# Nanobody mutations against a putative pterin-4-alpha-carbinolamine dehydratase

The target is a putative pterin-4-alpha-carbinolamine dehydratase from Ulvibacterium.

Target sequence: MEKLSERTITERLEKFERWQYKDGAIEANFTFKDFREAFSMMTHIAFECEAHNHHPDWTNVYNSLKIRLNTHDAGGVTEKDFQLAHSIEEIIL

Starting nanobody, numbered sequentially like the target: QVQLQESGGGLVQAGGSLRLSCAASGSFDFIVRDDWDRQAPGKQRELVATINILNNTRYADSVKGRFTISRDNAKNTVYLQMNSLKPEDTAVYYCNARIFGAGLRPGDYWGQGTQVTVSS

Folding the sequences together gives this model.
């Protein structure tokens, strides 16, 4: 899987309003009602990550979840990152 | 094995209401997302409504304010309440769910569809 050019990443992100390209990754921040909802959502996203065999670098603080996606072996953002981002968006809404 | 079965379709006059149901059966652990899609003759399938595990919902612009998606987790059933129906709502309605379980292939599961026909 080859990394995408920054132009391609920018074009793809036009459909991902909550995501931005930052420091070699695509990144989104999500806010939930409370910790219970954030952690419950993380648990369900974890099953999607296993189904994709692709896993985020993510940080949860109380009701906040930051998700960063890149493909370490490719040295950047690939189609795998966008495929997982799409699945995450379909779950979170 | 998991099966989705739609029901509640039929013929209704414009301005009328219908309630669609989608029951999930079989062996599975949980559903992360449920959708209602529709496909009119000669048209592409389109997303109508979606509901996630937190009961957050999204709707197509064409149905906002008229349709409501809801879920009964005890029955593994998702509903689509369709009010103020218009002839342009005529389509086959499909339920779709993202389902996980031990021994299941991860992915989307689809019902066979139920016909909704709105006469003018």
């Amino acid at each position: 899987m080859e990394k995408l050019s920054e132009r391609t990443i920018t074009e793809r992100l036009e459909k991902f309003e909550r995501w931005q390209y930052k420091d070699g990754a695509i990144e989104a921040n999500f806010t939930f009602k409370d910790f219970r909802e954030a952690f419950s959502m993380m648990t369900h996203i974890a099953f999607e990550c296993e189904a994709h065999n692709h896993h985020p670098d993510w940080t949860n603080v109380y009701n906040s979840l930051k998700i960063r996606l890149n493909t370490h072996d490719a040295g950047g953002v690939t189609e795998k990152d966008f495929q997982l981002a799409h699945s995450i968006e379909e779950i979170i809404l | 094995q998991v099966q989705l079965q739609e029901s509640g379709g039929g013929l209704v006059q414009a301005g009328g209401s219908l309630r669609l149901s989608c029951a999930a059966s079989g062996s599975f652990d949980f559903i992360v997302r449920d959708d209602w899609d529709r496909q009119a003759p000669g048209k592409q399938r389109e997303l109508v409504a979606t509901i996630n595990i937190l009961n957050n919902t999204r709707y197509a612009d064409s149905v906002k304010g008229r349709f409501t998606i809801s879920r009964d987790n005890a029955k593994n059933t998702v509903y689509l309440q369709m009010n103020s129906l218009k002839p342009e709502d005529t389509a086959v309605y499909y339920c779709n769910a993202r389902i996980f379980g031990a021994g299941l292939r991860p992915g989307d599961y689809w019902g066979q569809g139920t016909q909704v026909t709105v006469s003018s």

All structures and effects on binding here are computed, and none has been tested experimentally.

Round 1. For the binder carrying I51L+N52S+I53N+R98D, predicted association is disfavored relative to the starting design, which remains the running best. The variant has no reliable placement. Originally, binder Asn52 in CDR2 hydrogen-bonds to the backbone of target Ile91 and Ile92, and Ile53 lies against target Met41 and His44. In CDR3, Arg98 forms a salt bridge with target Glu48, so aspartate there could bring repulsion, though no mutation is isolated.

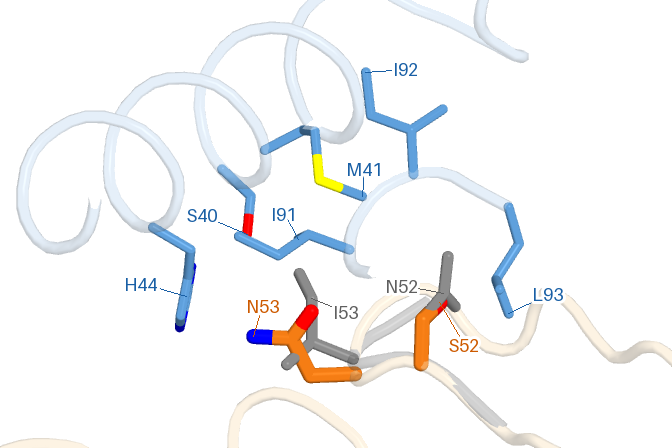
N52S and I53N laid onto the earlier pose near target Met41, His44, Ile91 and Ile92, with old side chains gray, new ones orange and target residues blue. Dashes in these pictures mark polar contacts in a single prediction; a bond that most other predictions lack is treated as absent in the text.

Round 2. The V32S mutation boosts predicted affinity and is carried forward. Binder Val32 in CDR1 sits against target His44, whereas serine only brushes His44 and Glu48. The lighter contact does not explain the gain, although a small hydroxyl group may suit these polar neighbors better than a branched hydrocarbon.

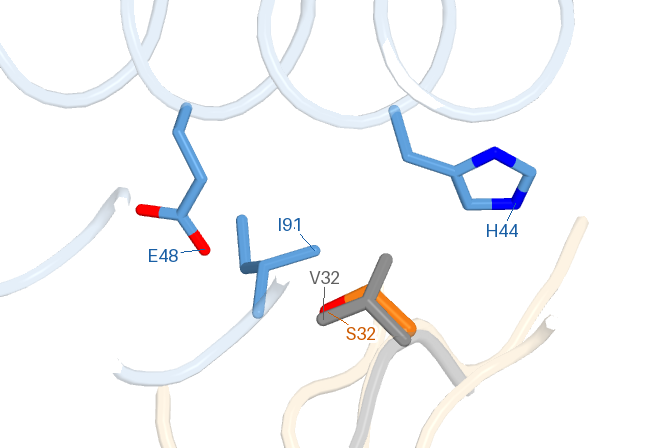
V32S with target His44, Glu48 and Ile91.

Round 3. When you put R33Y+I51T+I53R+R58Y into the binder, predicted affinity falls sharply, and the model cannot settle on a complex. The set removes the salt bridge from CDR1 Arg33 to target Glu90 and replaces Arg58, which hydrogen-bonds to the backbone of target Leu93. It also puts a long, charged side chain where binder Ile53 meets target Met41. Any of these could contribute.

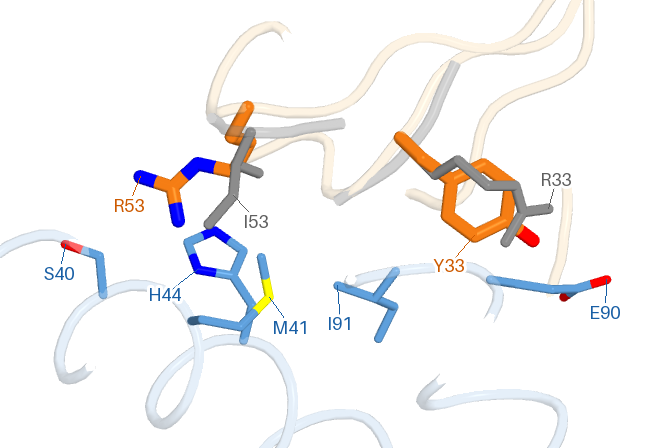
I53R and R33Y laid onto the earlier pose, near target Met41, His44, Glu90 and Ile91.

Round 4. With the running best as the baseline, L54F+T57V+R98K greatly lowers predicted affinity, leaving no dependable pose. Binder Leu54 in CDR2 nestles against target Phe32, Glu37 and Met41, where a rigid ring may fit poorly. Lysine at 98 keeps the charge but may not reproduce arginine's pairing with target Glu48. Binder Thr57 has no steady contact to lose.

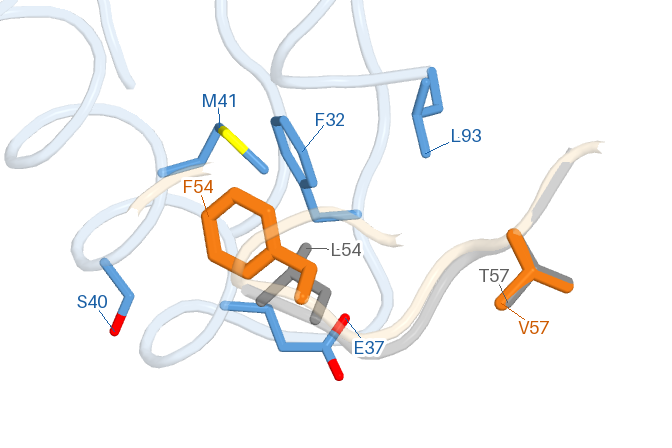
L54F and T57V laid onto the earlier pose, near target Phe32, Glu37, Met41 and Leu93.

Round 5. For the I51V+L54M+R98S+F100Y variant, we'd expect binding to be much weaker than the running best's. Its position on the target is uncertain. Serine cannot supply binder Arg98's salt bridge, and tyrosine adds a hydroxyl where CDR3 Phe100 rests on target Phe47 and Glu48. With positions 51 and 54 also changed, the cause stays open.

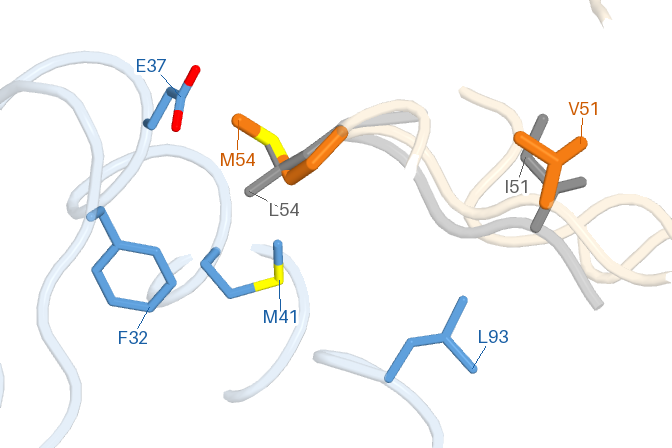
L54M and I51V with target Phe32, Glu37, Met41 and Leu93.

Round 6. For the binder carrying F30L+I53P+P106S, modeled association is favored, making this the running best. Leu30 keeps the phenylalanine's contacts with target His44 and Phe47. Pro53 stays on His44 but trades target Met41 for Ile91, and binder Ser32 now presses against His44. Ser106 in CDR3 loosens the contact with target Ala51. Proline may help by restraining CDR2, but the credit belongs to the whole set.

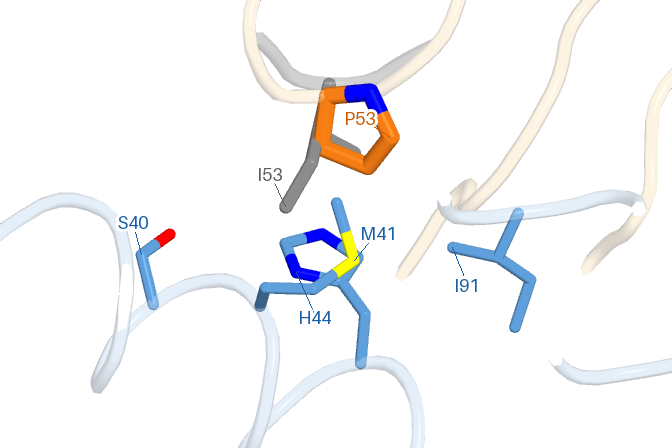
I53P with target Ser40, Met41, His44 and Ile91.

Round 7. The R33L+I51G+L54G mutations severely compromise predicted affinity, and no trustworthy pose emerges. Leucine cannot replace binder Arg33's charge pairing with target Glu90, and glycine at 54 leaves no side chain to cover target Phe32 and Met41. The new glycines could also make CDR2 too flexible.

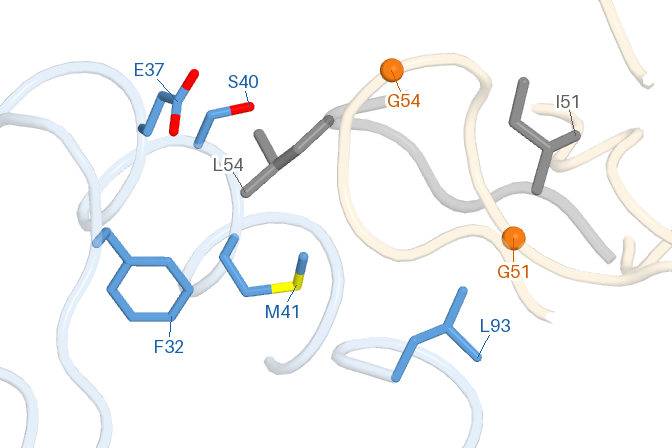
L54G and I51G laid onto the earlier pose, near target Phe32, Glu37, Met41 and Leu93.

Round 8. When you put L30F+T57K+R58K into the binder, predicted affinity falls. Phe30 covers the same target residues as leucine, and Lys57 merely grazes target Leu93. Lys58 still leans on Leu93 but lacks arginine's backbone hydrogen bond and lies near the like charge of target Arg18. Binder Pro53 also loses target Ile91. These small costs may add up.

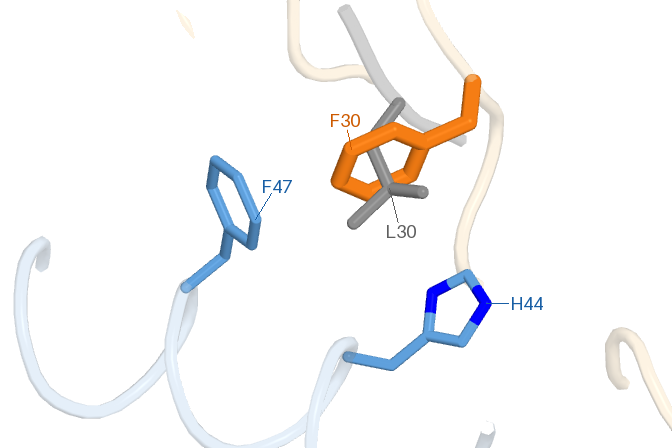
L30F with target His44 and Phe47.

Round 9. L54I keeps predicted affinity about at baseline, so the running best retains Leu54. Isoleucine meets the same target residues, Phe32, Glu37 and Met41, while the contact with target Ile91 passes from binder Pro53 to Ser32. This patch appears to accept either branched aliphatic shape.

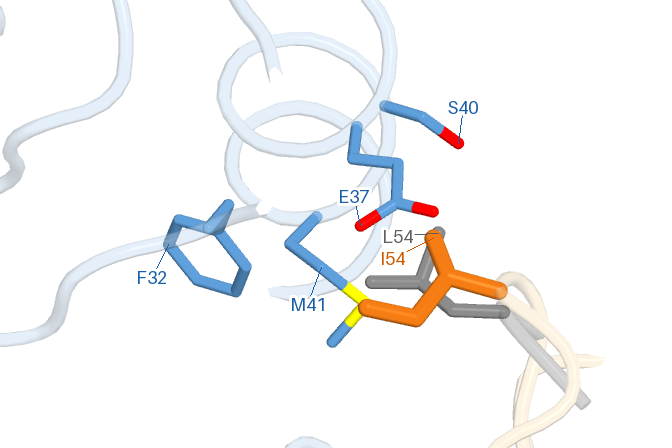
L54I with target Phe32, Glu37, Ser40 and Met41.

Round 10. For the N52V+P53N+F100Y variant, we'd expect far weaker binding than the running best's, and the model finds no convincing arrangement. Valine has no amide to make binder Asn52's hydrogen bonds to the backbone of target Ile91 and Ile92. Asparagine at 53 also puts a polar group where proline meets Ile91 and His44. Both are plausible costs, inseparable here from Tyr100.

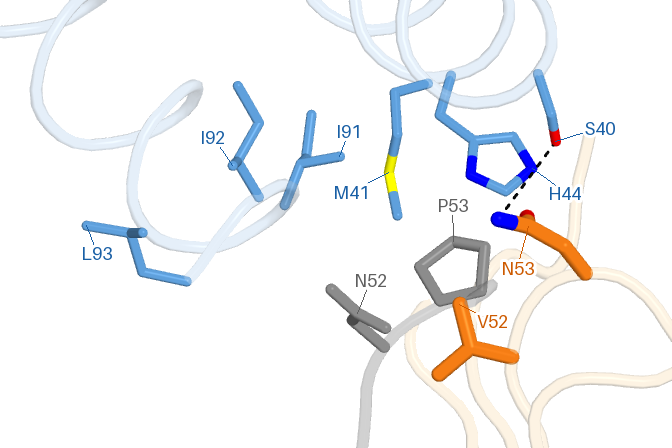
P53N and N52V with target Met41, His44, Ile91, Ile92 and Leu93.

Round 11. For the binder carrying P53L, predicted association is strongly disfavored relative to the running best. Proline's contacts with target His44 and Ile91 give way to an uncertain pose. Since isoleucine served here earlier, proline is not the only option. Leucine's branching farther from the backbone may fit badly, or the loop may now depend on proline's restraint.

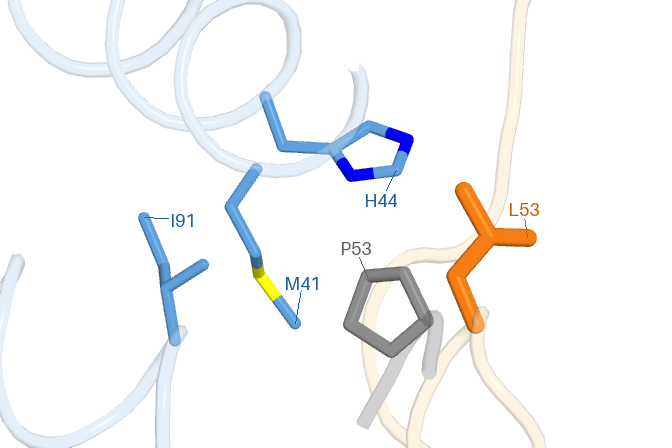
P53L with target Met41, His44 and Ile91.

Round 12. The R33I mutation badly compromises predicted affinity. Binder Arg33 lies along target Glu90 and forms a salt bridge with it, whereas isoleucine makes no steady contact. Binder Ser32 also loses its hold on target His44, and Thr50 and Asn52 on target Leu93, while Asp29 gains target Phe47. Such widespread changes suggest that the arginine helps position the whole nanobody.

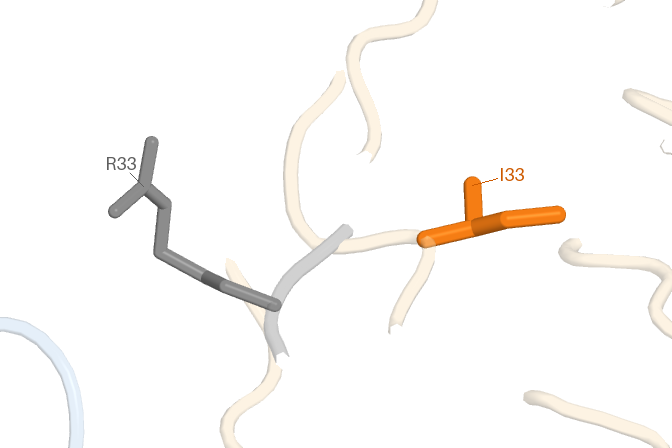
R33I with the old binder laid onto the new pose and no target residue close enough to draw.

Round 13. When you put I31L into the binder, predicted affinity drops steeply and the placement becomes unreliable. Binder Ile31 only skims target His44, so direct contacts do not explain the loss. Its shape may support the CDR1 conformation that presents the neighboring residues.

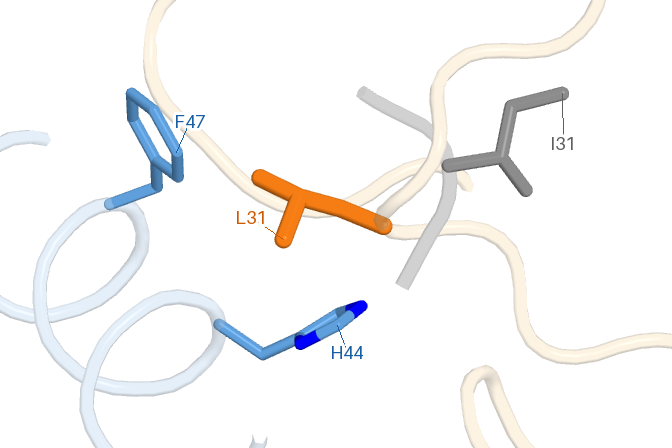
I31L with target His44 and Phe47.

Round 14. Against the running best, I51W lowers predicted affinity by a wide margin, with no well-defined complex. Binder Ile51 has only marginal contact with target Leu93. This position usually faces into the nanobody core, so tryptophan could distort the base of CDR2. The smaller replacements tried earlier might disturb that support too, but all came with other mutations.

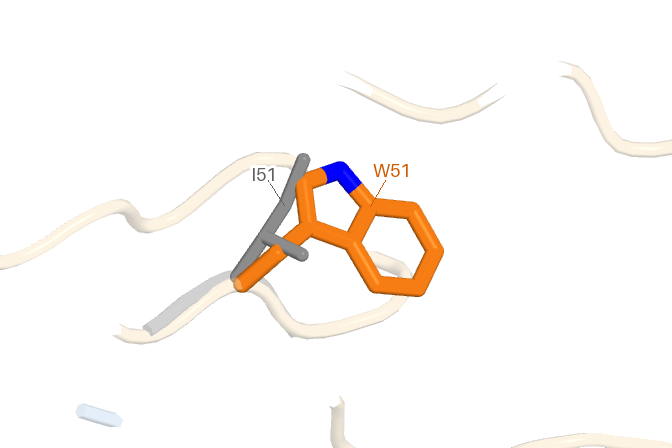
I51W laid onto the earlier pose, with no target residue near enough to draw.

Round 15. For the D29E+L30W+R33K+F100Y variant, we'd expect weaker binding than the running best's. Trp30 adds target Thr43 to its His44 and Phe47 contacts, and Tyr100 stays on Phe47 while hydrogen-bonding to target Glu48. However, Lys33 touches target Glu90 without the salt bridge, Glu29 loses aspartate's faint contact with Phe47, and binder Pro53 leaves target Ile91. Given round 12, the missing salt bridge is a reasonable suspect.

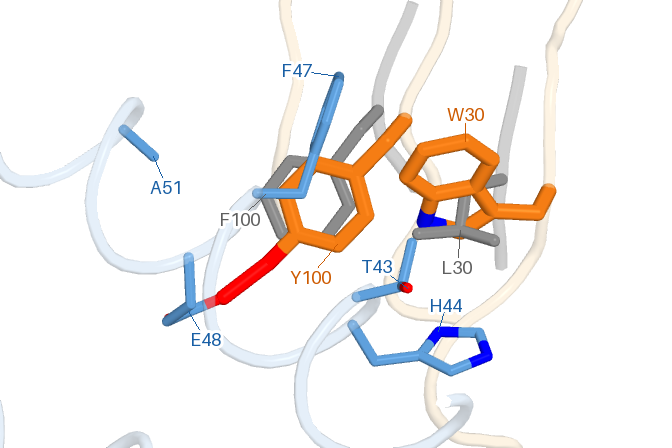
L30W and F100Y with target Thr43, His44, Phe47, Glu48 and Ala51.

Round 16. For the binder carrying T50V+I51D+N52L, modeled association is heavily disfavored, and the docking is unresolved. Binder Thr50 and Asn52 both rest against target Leu93, at the end of the chain. Leucine at 52 cannot make the side-chain hydrogen bonds to the nearby target backbone, and aspartate at 51 may bury a charge within the binder.

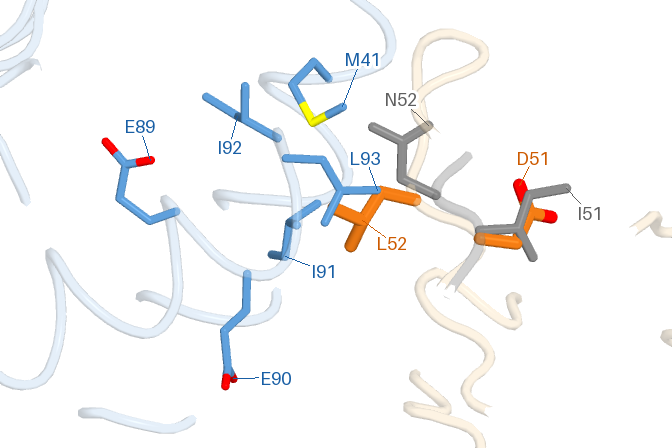
N52L and I51D laid onto the earlier pose, near target Glu90, Ile91, Ile92 and Leu93.

Round 17. The D29T+S32G+L54I+R58H mutations greatly compromise predicted affinity, leaving the pose in doubt. L54I alone was neutral, which points toward the others or their combination. Glycine removes the side chain by which binder Ser32 meets target His44, and histidine may be too short for Arg58's hydrogen bond to target Leu93. Thr29 replaces a residue with little contact.

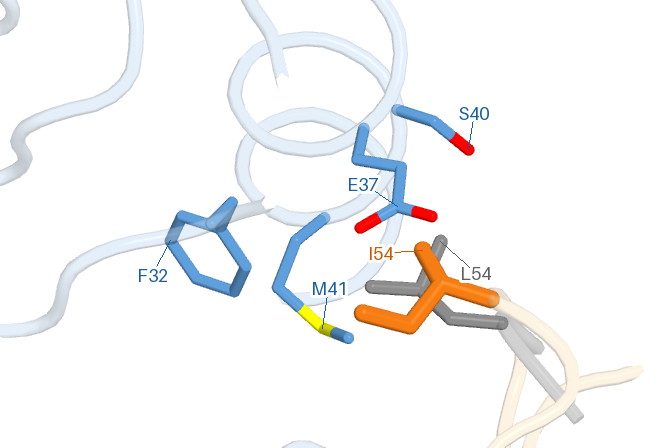
L54I with target Phe32, Glu37, Ser40 and Met41.

Round 18. When you put D29L+N56K+L104G into the binder, predicted affinity rises, and this becomes the running best. Leu29 settles against target Phe47, a natural hydrophobic partner that aspartate hardly reached. Lys56 turns asparagine's glancing contact into packing and a backbone hydrogen bond with target Leu93, despite nearby target Arg18. Position 104 has no steady contact either way. Target Ile91 passes from binder Pro53 to Ser32, and Arg98 loses its close packing with target Glu48. The new contacts at 29 and 56 plausibly drive the gain, though neither is isolated.

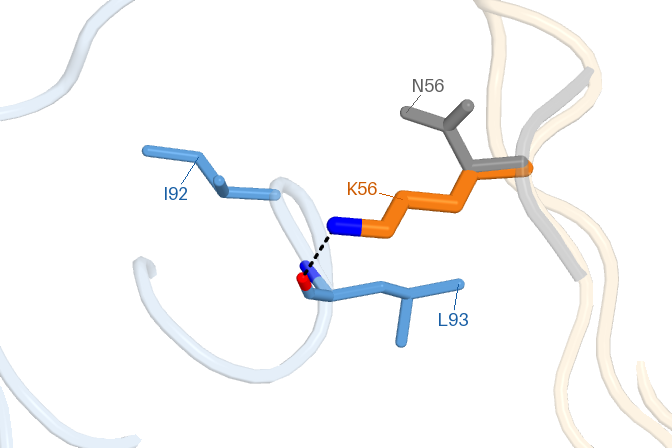
N56K with target Ile92 and Leu93.

Round 19. With the running best as the baseline, L54I+R58K+G101T+D108N raises predicted affinity and is kept. Ile54 preserves the contacts with target Phe32, Glu37 and Met41, and binder Pro53 gains Met41. Lys58 stays against target Leu93, giving up arginine's hydrogen bond but escaping the proximity to target Arg18. R58K was in round 8's losing set, so context may matter, with binder Lys56 now bonding to Leu93. Thr101 and Asn108 in CDR3 make no steady target contact, and their contribution is unclear.

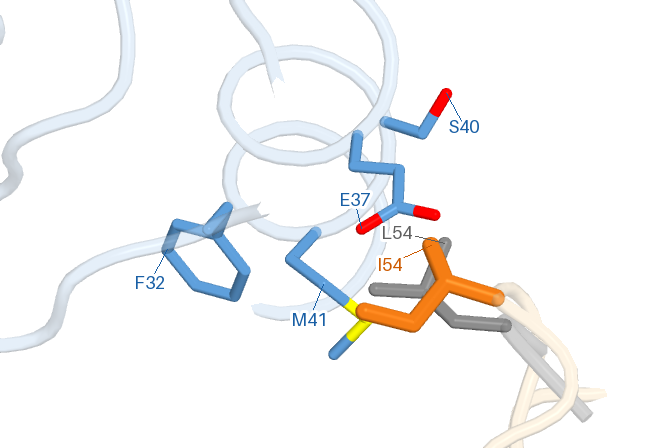
L54I with target Phe32, Glu37, Ser40 and Met41.

The round 19 design is the best overall, with a confidently modeled interface and far better predicted binding than the start. It carries D29L+F30L+V32S+I53P+L54I+N56K+R58K+G101T+L104G+P106S+D108N.

Final sequence: QVQLQESGGGLVQAGGSLRLSCAASGSFLLISRDDWDRQAPGKQRELVATINPINKTKYADSVKGRFTISRDNAKNTVYLQMNSLKPEDTAVYYCNARIFTAGGRSGNYWGQGTQVTVSS

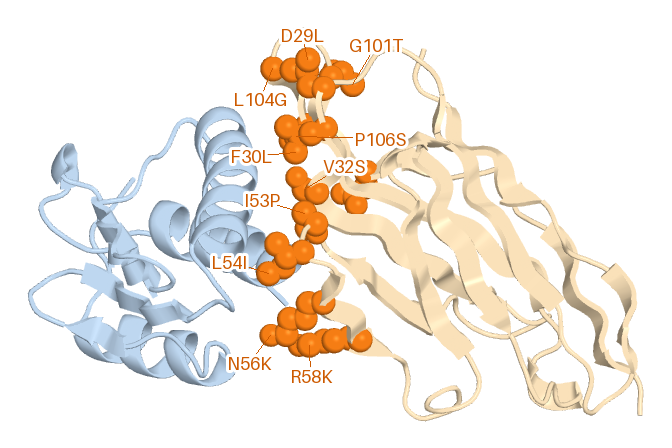
The final complex, with the target pale blue, the binder pale orange and side chains that differ from the start as orange spheres.

The predictions favor hydrophobic cover for the target's helical face. Binder Leu29, Leu30 and Phe100 gather around target Phe47, compact Pro53 meets Met41 and His44, and isoleucine or leucine at 54 covers Phe32, Glu37 and Met41. Binder position 32 does better with serine, which ends up hydrogen-bonded to target His44, than with valine.

They also favor arginines opposite the target's glutamates: binder Arg33 for Glu90, and Arg98 for Glu48, although Arg98 was never changed alone. The target's chain end suits backbone hydrogen bonds from binder Asn52 and Lys56, with Thr50 and Lys58 flanking target Leu93.

On these predictions, avoid a hydrophobic replacement for binder Arg33, leucine at 53 and, on evidence from combined mutations only, loss of the Asn52 amide. Keep binder Ile31 and Ile51 as well: they make little contact with the target, yet a single substitution at either is predicted to cost a great deal.